The target is a type II toxin-antitoxin system RelE/ParE family toxin.

Target sequence: MIQSFGNKETEAVFKRQRTRRFGAFQKPALVKLLMLHAATRIEDLRVPPGNRLEALKGDRAGQYSIRINQQWRICFRFENGDAYDVEISDYH

Starting nanobody, numbered sequentially along the chain: EVQLVESGGGLVQPGRSLTLSCAASGFLVRFFVVGWYRQAPGKQRELVAAIYREETKYADSVKGRFTISRDNAKNSIYLQMNSLRPEDTALYYCALILTTFEQLKDNDGDYWGQGTQVTVSS

A model of the two together, with the target as the first chain:
């Protein structure tokens, strides 16, 4: 389950609230957030393969990401079936 | 990318049965609100049945005759339609619904298939 968000705009998308920043892809973003919320193991997020689940490196070591589209991903920590610091991030 | 593909529609006589199928991709049906809607000519799209985890909902007009089911291994949902009536004639759509299951209403789908026609001839 998602336990915390990295910013309020990501939380607003999860709450089905309109956002100015993410409005163009808000529906696909909500689909991915709901997948993350339903996941009980990190392996659940390898399917569908379009998630492009990735363990992050460098300054984000200890985090994962899943793909929303070519420009945007969701970054998060995942521990014991829970997701923390969930954030929609520009990945270009 | 979310895709929904319906199949199994056709022309049937009143009192007969059909099974509709919907193959989903881009998400796992076991984690989402998914369901069937239908649209008769000149009418708005209405909820027929929805499933979320262990819970199901049905429109009053189909209760006791139609059954929604899910196969998680095939990532598919089905609609078993028994005792078909001419008023069940419609274009049937599979939908991914992002509204909560408790607040689900007619025309609440967010992603739709192309639809499969069911015609019950009197």

Nothing here was measured: every structure and outcome is a computed prediction.

## Round 1

What does R53K, in CDR2, do to the starting design, our first reference?

Prediction: Predicted binding is unchanged, and the reference stays. The arginine only grazes target A38 and the lysine makes no lasting contact, so there seems little to lose at this stage.

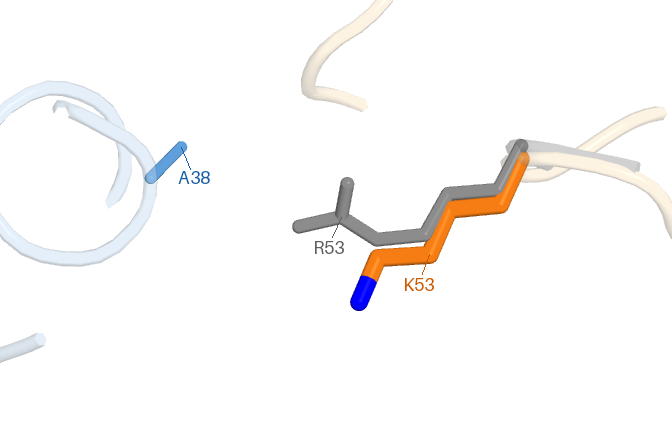
R53K beside target A38, with the old side chain gray, the new one orange and the target blue. The close-ups each come from a single predicted structure, whose polar contacts are dashed; the discussion ignores those that don't recur across predictions.

## Round 2

Does T56I, also in CDR2, make a difference?

Prediction: The edit is predicted to be harmless, but it is not kept. Neither threonine nor isoleucine settles against the target, so the extra hydrophobic surface probably has nothing to cover.

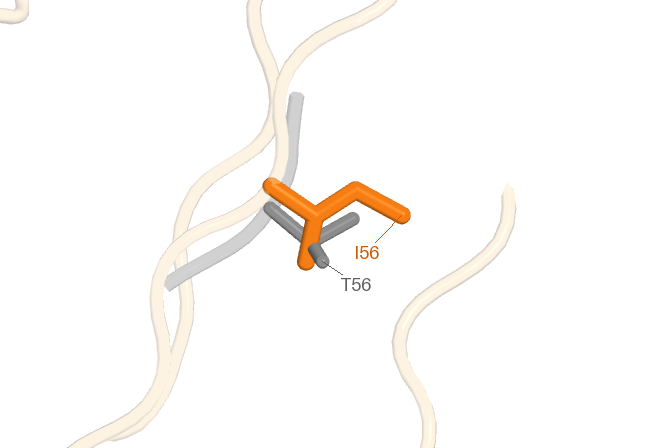
T56I, with no target residue near enough to draw.

## Round 3

How does G26I + L98E + Y111I, spanning CDR1 and CDR3, fare?

Prediction: Predicted binding is much weaker, and the edits are dropped. In the reference, binder L98 lies against target K27, L30 and V31, binder Y111 covers target K27 and V31, and binder G26 skims target M35 and P48. The variant cannot be placed reliably. Putting a charge on a largely nonpolar patch while removing an aromatic ring may be responsible, though no edit is isolated.

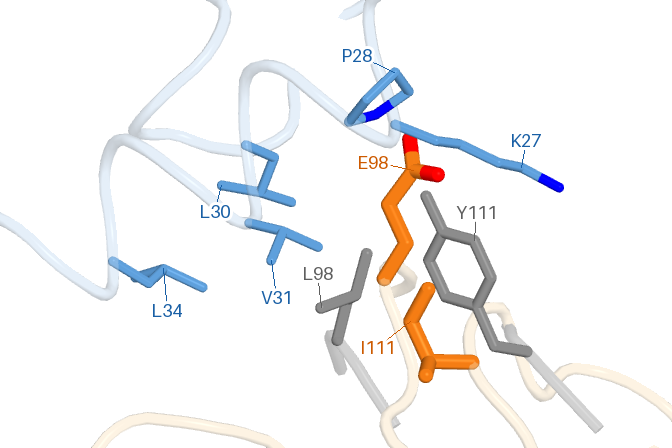
L98E + Y111I with target K27, P28, L30, V31 and L34.

## Round 4

What about R30K + L98R + Y111S, in the same loops?

Prediction: The set is predicted to be very harmful and is discarded. Again no dependable pose emerges. Binder R30 only brushes target D44 beforehand, so suspicion falls on losing the hydrophobic packing of binder L98 and Y111 against the target helix.

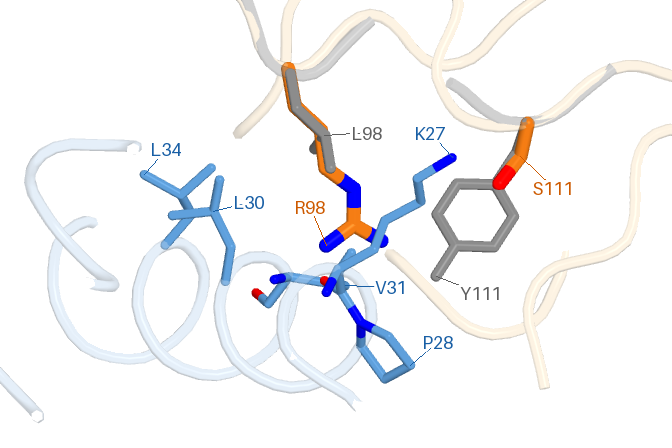
L98R + Y111S laid onto the reference pose, with target K27, P28, L30, V31 and L34.

## Round 5

What happens when F31V shrinks a CDR1 side chain?

Prediction: Predicted binding is stronger, and this becomes the reference. Valine rests on target A38 just as phenylalanine does, while binder Y111 loses its contact with target V31. The contacts do not explain the gain, although a smaller aliphatic group may fit more easily than a ring.

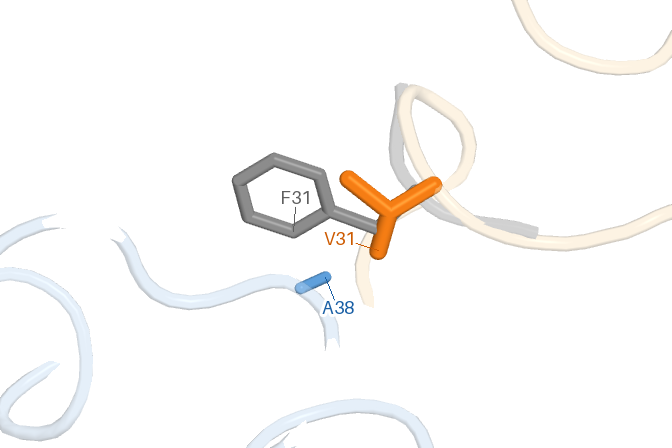
F31V next to target A38.

## Round 6

How does the design respond to F27N + Y111K, in CDR1 and CDR3?

Prediction: Predicted binding is sharply reduced, so the reference stands. Lysine at binder position 111 loses the tyrosine's hold on target K27, perhaps through charge repulsion. The nanobody shifts, and the faint contacts of its position 27 move from target V31, M35 and P48 to A38 and D44. Binder R30 gains a hydrogen bond to the target A38 backbone, apparently too little compensation.

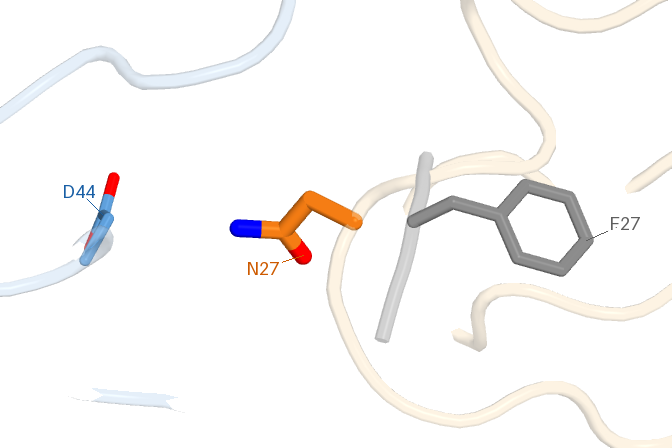
F27N near target D44, with the old binder laid onto the new pose.

## Round 7

What follows from F27V + L28Y + D110W, again in CDR1 and CDR3?

Prediction: These edits are predicted to be harmful and are left behind. Binder V27 only skims target M35, while the new tyrosine meets target V47 and the tryptophan meets target V31. However, target K27 loses both its salt bridge to binder D110 and its packing with binder Y111, which may outweigh those gains.

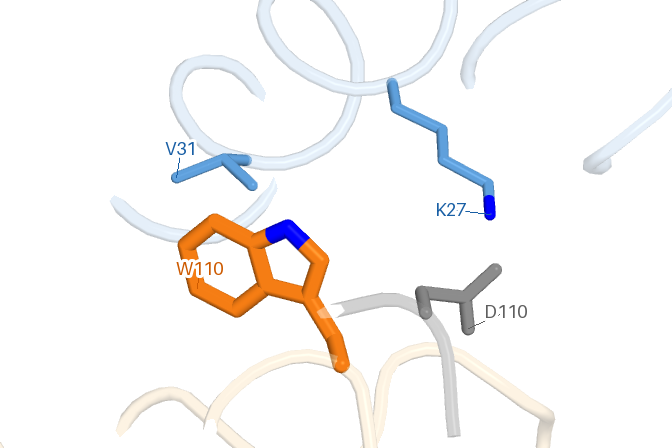
D110W with target K27 and V31.

## Round 8

Where does G26F + R53I, in CDR1 and CDR2, lead?

Prediction: Predicted binding is far weaker, and neither edit is kept. Phenylalanine presses on target M35 and P48, which glycine hardly reaches, and isoleucine gives up a marginal contact with target A38. These contacts do not account for the drop. Possibly the loop needs glycine's backbone freedom.

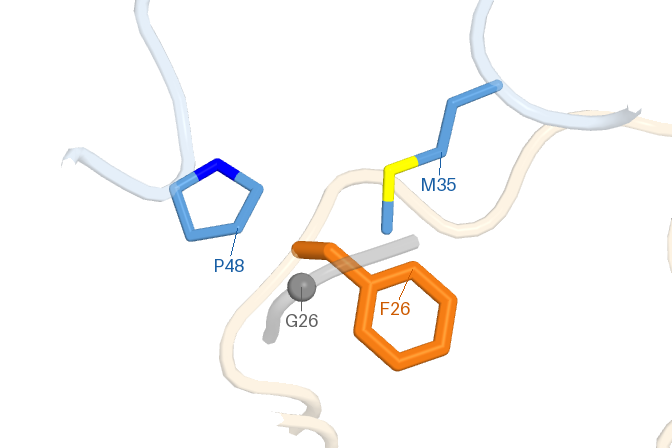
G26F with target M35 and P48, the old binder laid onto the new pose.

## Round 9

What is the effect of V31L + F32L + T100P, in CDR1 and CDR3?

Prediction: Predicted binding is improved, giving a new reference. Binder L31 reaches target M35 as well as A38, while binder L32 keeps target L34 and M35 but releases target V31. Proline sits against target R16, where threonine has no stable contact.

Elsewhere, binder L28 and L98 gain packing on target V47 and L34, respectively. Binder R30 forms a salt bridge with target D44, while binder D110 loses its own with target K27. The leucines plausibly suit the helix's nonpolar face, but the credit belongs to the whole set.

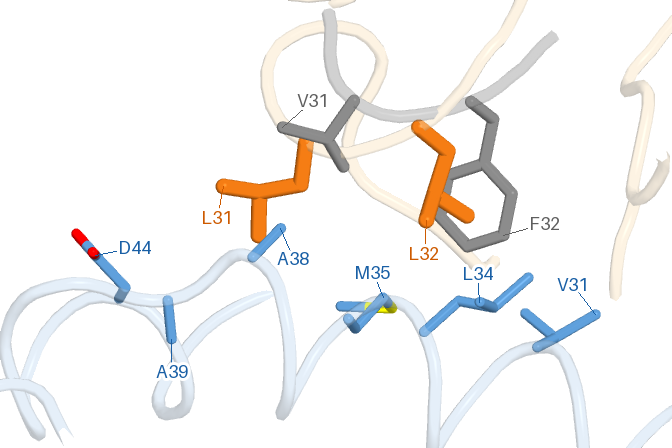
V31L + F32L with target V31, L34, M35, A38, A39 and D44.

## Round 10

How does P100G + Y111W play out in CDR3?

Prediction: Predicted binding is weaker, and the reference holds. Tryptophan adds target P28 to the tyrosine's contacts, but glycine scarcely reaches target R16. Binder L98 leaves target L34, and binder D110 trades its backbone hydrogen bond to target K27 for a salt bridge. A looser loop or a bulkier ring could be unsettling CDR3.

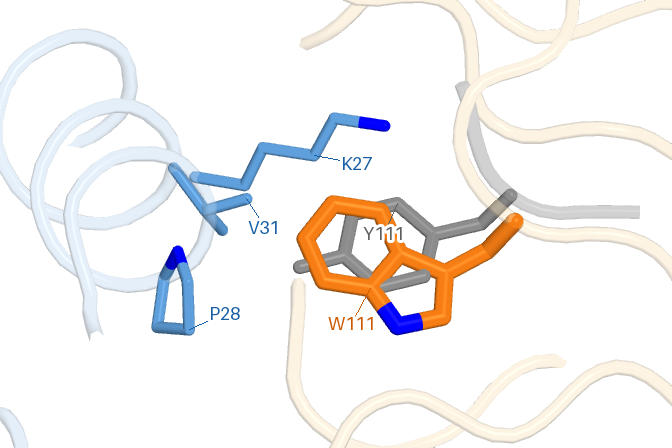
Y111W with target K27, P28 and V31.

## Round 11

And what does P100Y do alone?

Prediction: Predicted binding is about the same, so proline stays. Tyrosine also leans on target R16, suggesting that proline's rigidity is not essential here. Binder D110 regains its salt bridge to target K27 as binder L98 loses touch with target L34.

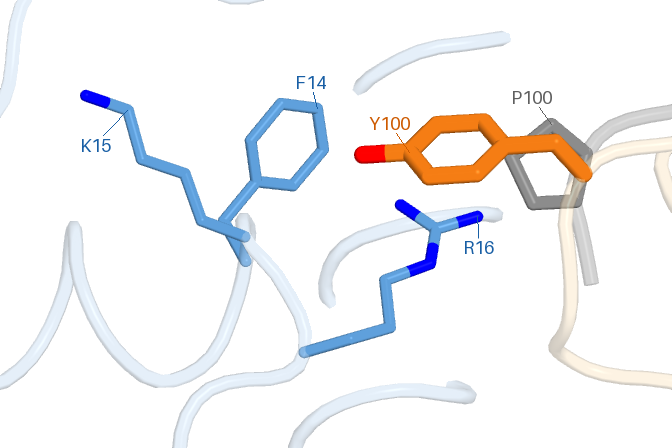
P100Y with target F14, K15 and R16.

## Round 12

What comes of L28W + L32M + R53W, in CDR1 and CDR2?

Prediction: The combination is predicted to be harmful and is set aside. Binder W28 spreads over target M35, A39, D44 and L45 and hydrogen-bonds to the target V47 backbone, while binder M32 swaps target M35 for V31. Binder R53, which by now hydrogen-bonds to the target A38 backbone, gives way to a tryptophan with no stable partner. The salt bridge from binder R30 to target D44 also goes, so the added bulk may cost more in polar contacts than it returns.

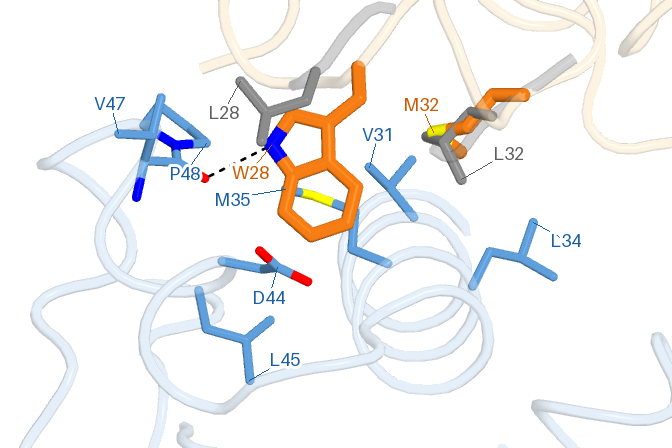
L28W + L32M with target V31, L34, M35, D44, L45, V47 and P48.

## Round 13

How does L32I + R53K + P100T, with an edit in each CDR, compare?

Prediction: Predicted binding is reduced, and the reference remains. Isoleucine adds contact with target V31, lysine stays on target A38 without arginine's hydrogen bond, and threonine largely lets go of target R16. R53K is neutral in round 1, but that reference has no such bond to lose. Any of these edits could contribute.

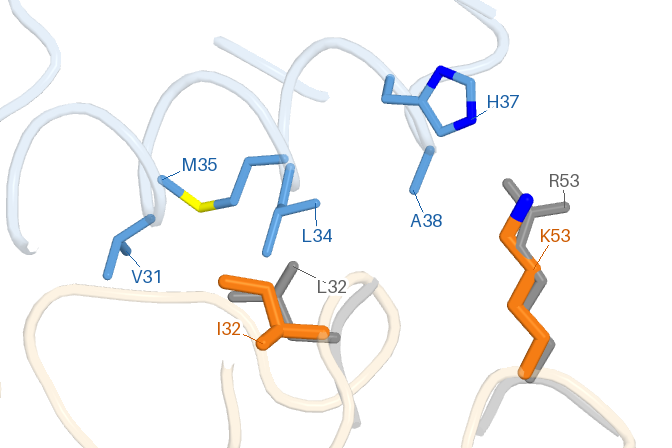
L32I + R53K with target V31, L34, M35, H37 and A38.

## Round 14

What should we expect from L28A + E102R, in CDR1 and CDR3?

Prediction: The pair is predicted to be helpful and enters the reference. Alanine keeps leucine's contact with target V47 but not P48, and binder L96 now meets target V31. Binder position 102 has no steady partner before or after. Reduced crowding or the change in charge might help, but the contacts leave the cause open.

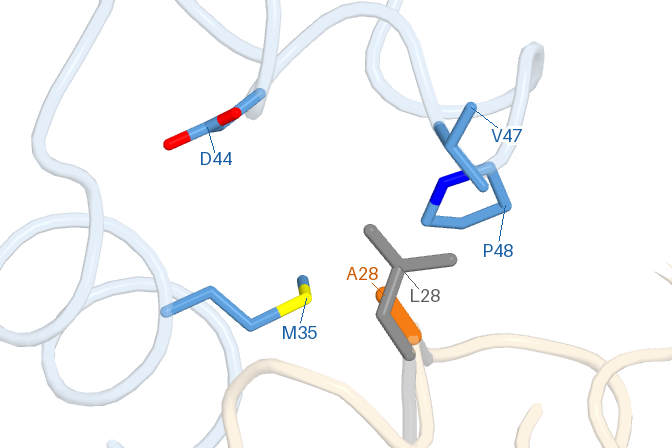
L28A with target M35, D44, V47 and P48.

## Round 15

What does L31W + L32F + L96M do in CDR1 and CDR3?

Prediction: Predicted binding is greatly reduced, and the edits are rejected. Tryptophan keeps target A38 but loses M35, phenylalanine adds target V31, and methionine retains leucine's contact with that same valine. Binder R30 loses its salt bridge to target D44, and binder R53 comes away from target A38. The larger rings may keep these arginines from their partners.

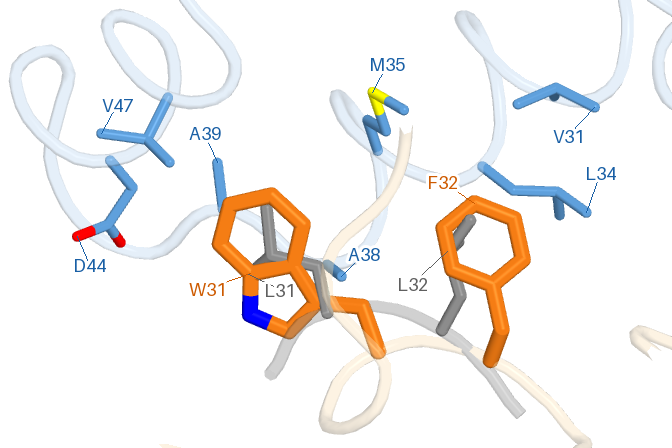
L31W + L32F with target V31, L34, M35, A38, A39, D44 and V47.

## Round 16

Does L98F + D110E, within CDR3, change the picture?

Prediction: The pair is predicted to be harmless, though it is not adopted. Phenylalanine covers the same helical patch as leucine and packs against target R16 in place of a backbone hydrogen bond. Glutamate keeps the backbone bond to target K27 and forms a salt bridge with target R16, which binder P100 leaves. Gains and losses appear to cancel.

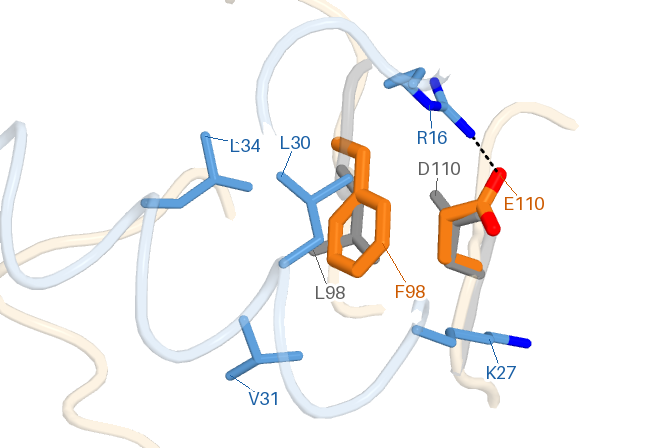
L98F + D110E with target R16, K27, L30, V31 and L34.

## Round 17

How does L32M + L98E, in CDR1 and CDR3, turn out?

Prediction: Predicted binding is weaker, so both leucines stay. Methionine adds target V31. Glutamate keeps the backbone bond to target R16 and still lies on target L30, V31 and L34, but loses K27. Burying a carboxylate among those nonpolar residues is probably costly, although the methionine may share the blame.

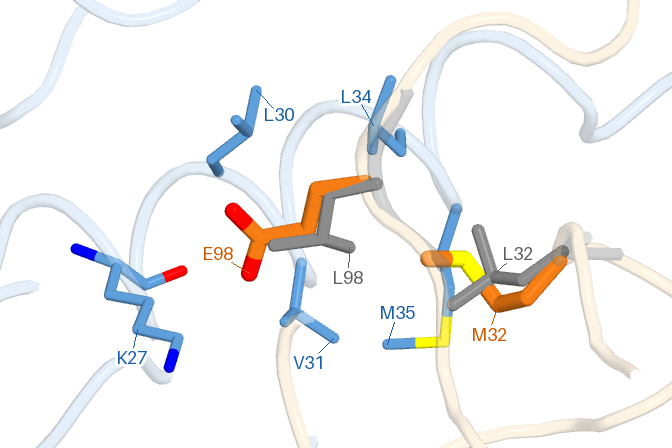
L32M + L98E with target K27, L30, V31, L34 and M35.

## Round 18

What results from L32F + E55S + P100T, spread across the CDRs?

Prediction: The set is predicted to be strongly harmful and is not kept. Phenylalanine adds target V31, threonine only grazes target R16, and binder position 55 has no lasting contact either way. Binder L31 loses target M35, binder R30 its salt bridge to target D44, and binder R53 its hydrogen bond to target A38. The resemblance to round 15 suggests, without proving, that binder F32 disturbs its neighbours.

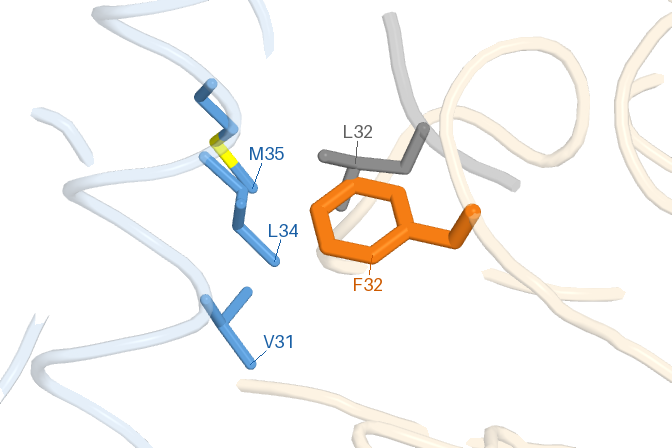
L32F with target V31, L34 and M35.

## What the target wants

The best design overall is the reference from round 14, carrying L28A + F31L + F32L + T100P + E102R relative to the start. Its predicted binding is much stronger than the starting design's, and its interface is modelled with confidence.

Final sequence: EVQLVESGGGLVQPGRSLTLSCAASGFAVRLLVVGWYRQAPGKQRELVAAIYREETKYADSVKGRFTISRDNAKNSIYLQMNSLRPEDTALYYCALILTPFRQLKDNDGDYWGQGTQVTVSS

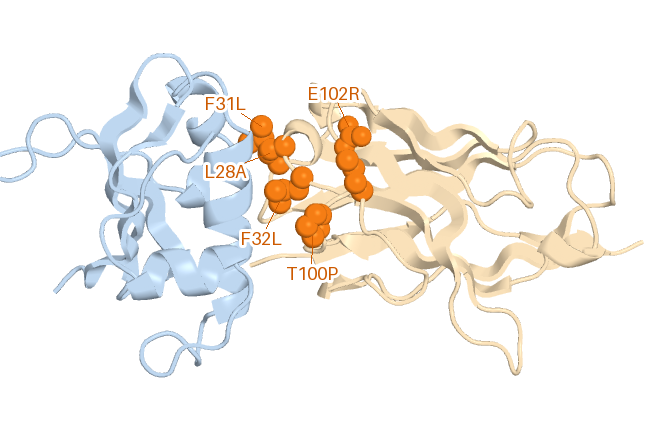
The final complex, with the target pale blue, the binder pale orange and side chains that differ from the start as orange spheres.

The predictions favor moderately sized hydrophobic side chains along the target helix from K27 to A38. Binder L31 and L32 cover target L34, M35 and A38, while binder L96, L98 and Y111 gather around target V31. Binder position 98 also accepts phenylalanine, at least alongside D110E. At the edges, alanine suffices at binder position 28, and either proline or tyrosine at position 100 packs against target R16.

Around this core, the favored design has polar anchors: binder R30 pairs with target D44, binder R53 bonds to the backbone of target A38, and binder D110 makes a backbone hydrogen bond with target K27.

The predictions disfavor aromatic rings at binder positions 31 and 32, a charge at 98, and replacement of binder G26, F27, L32 or Y111, although most of that evidence comes from combined edits. Extra packing is generally not favored when it comes at the expense of the polar anchors.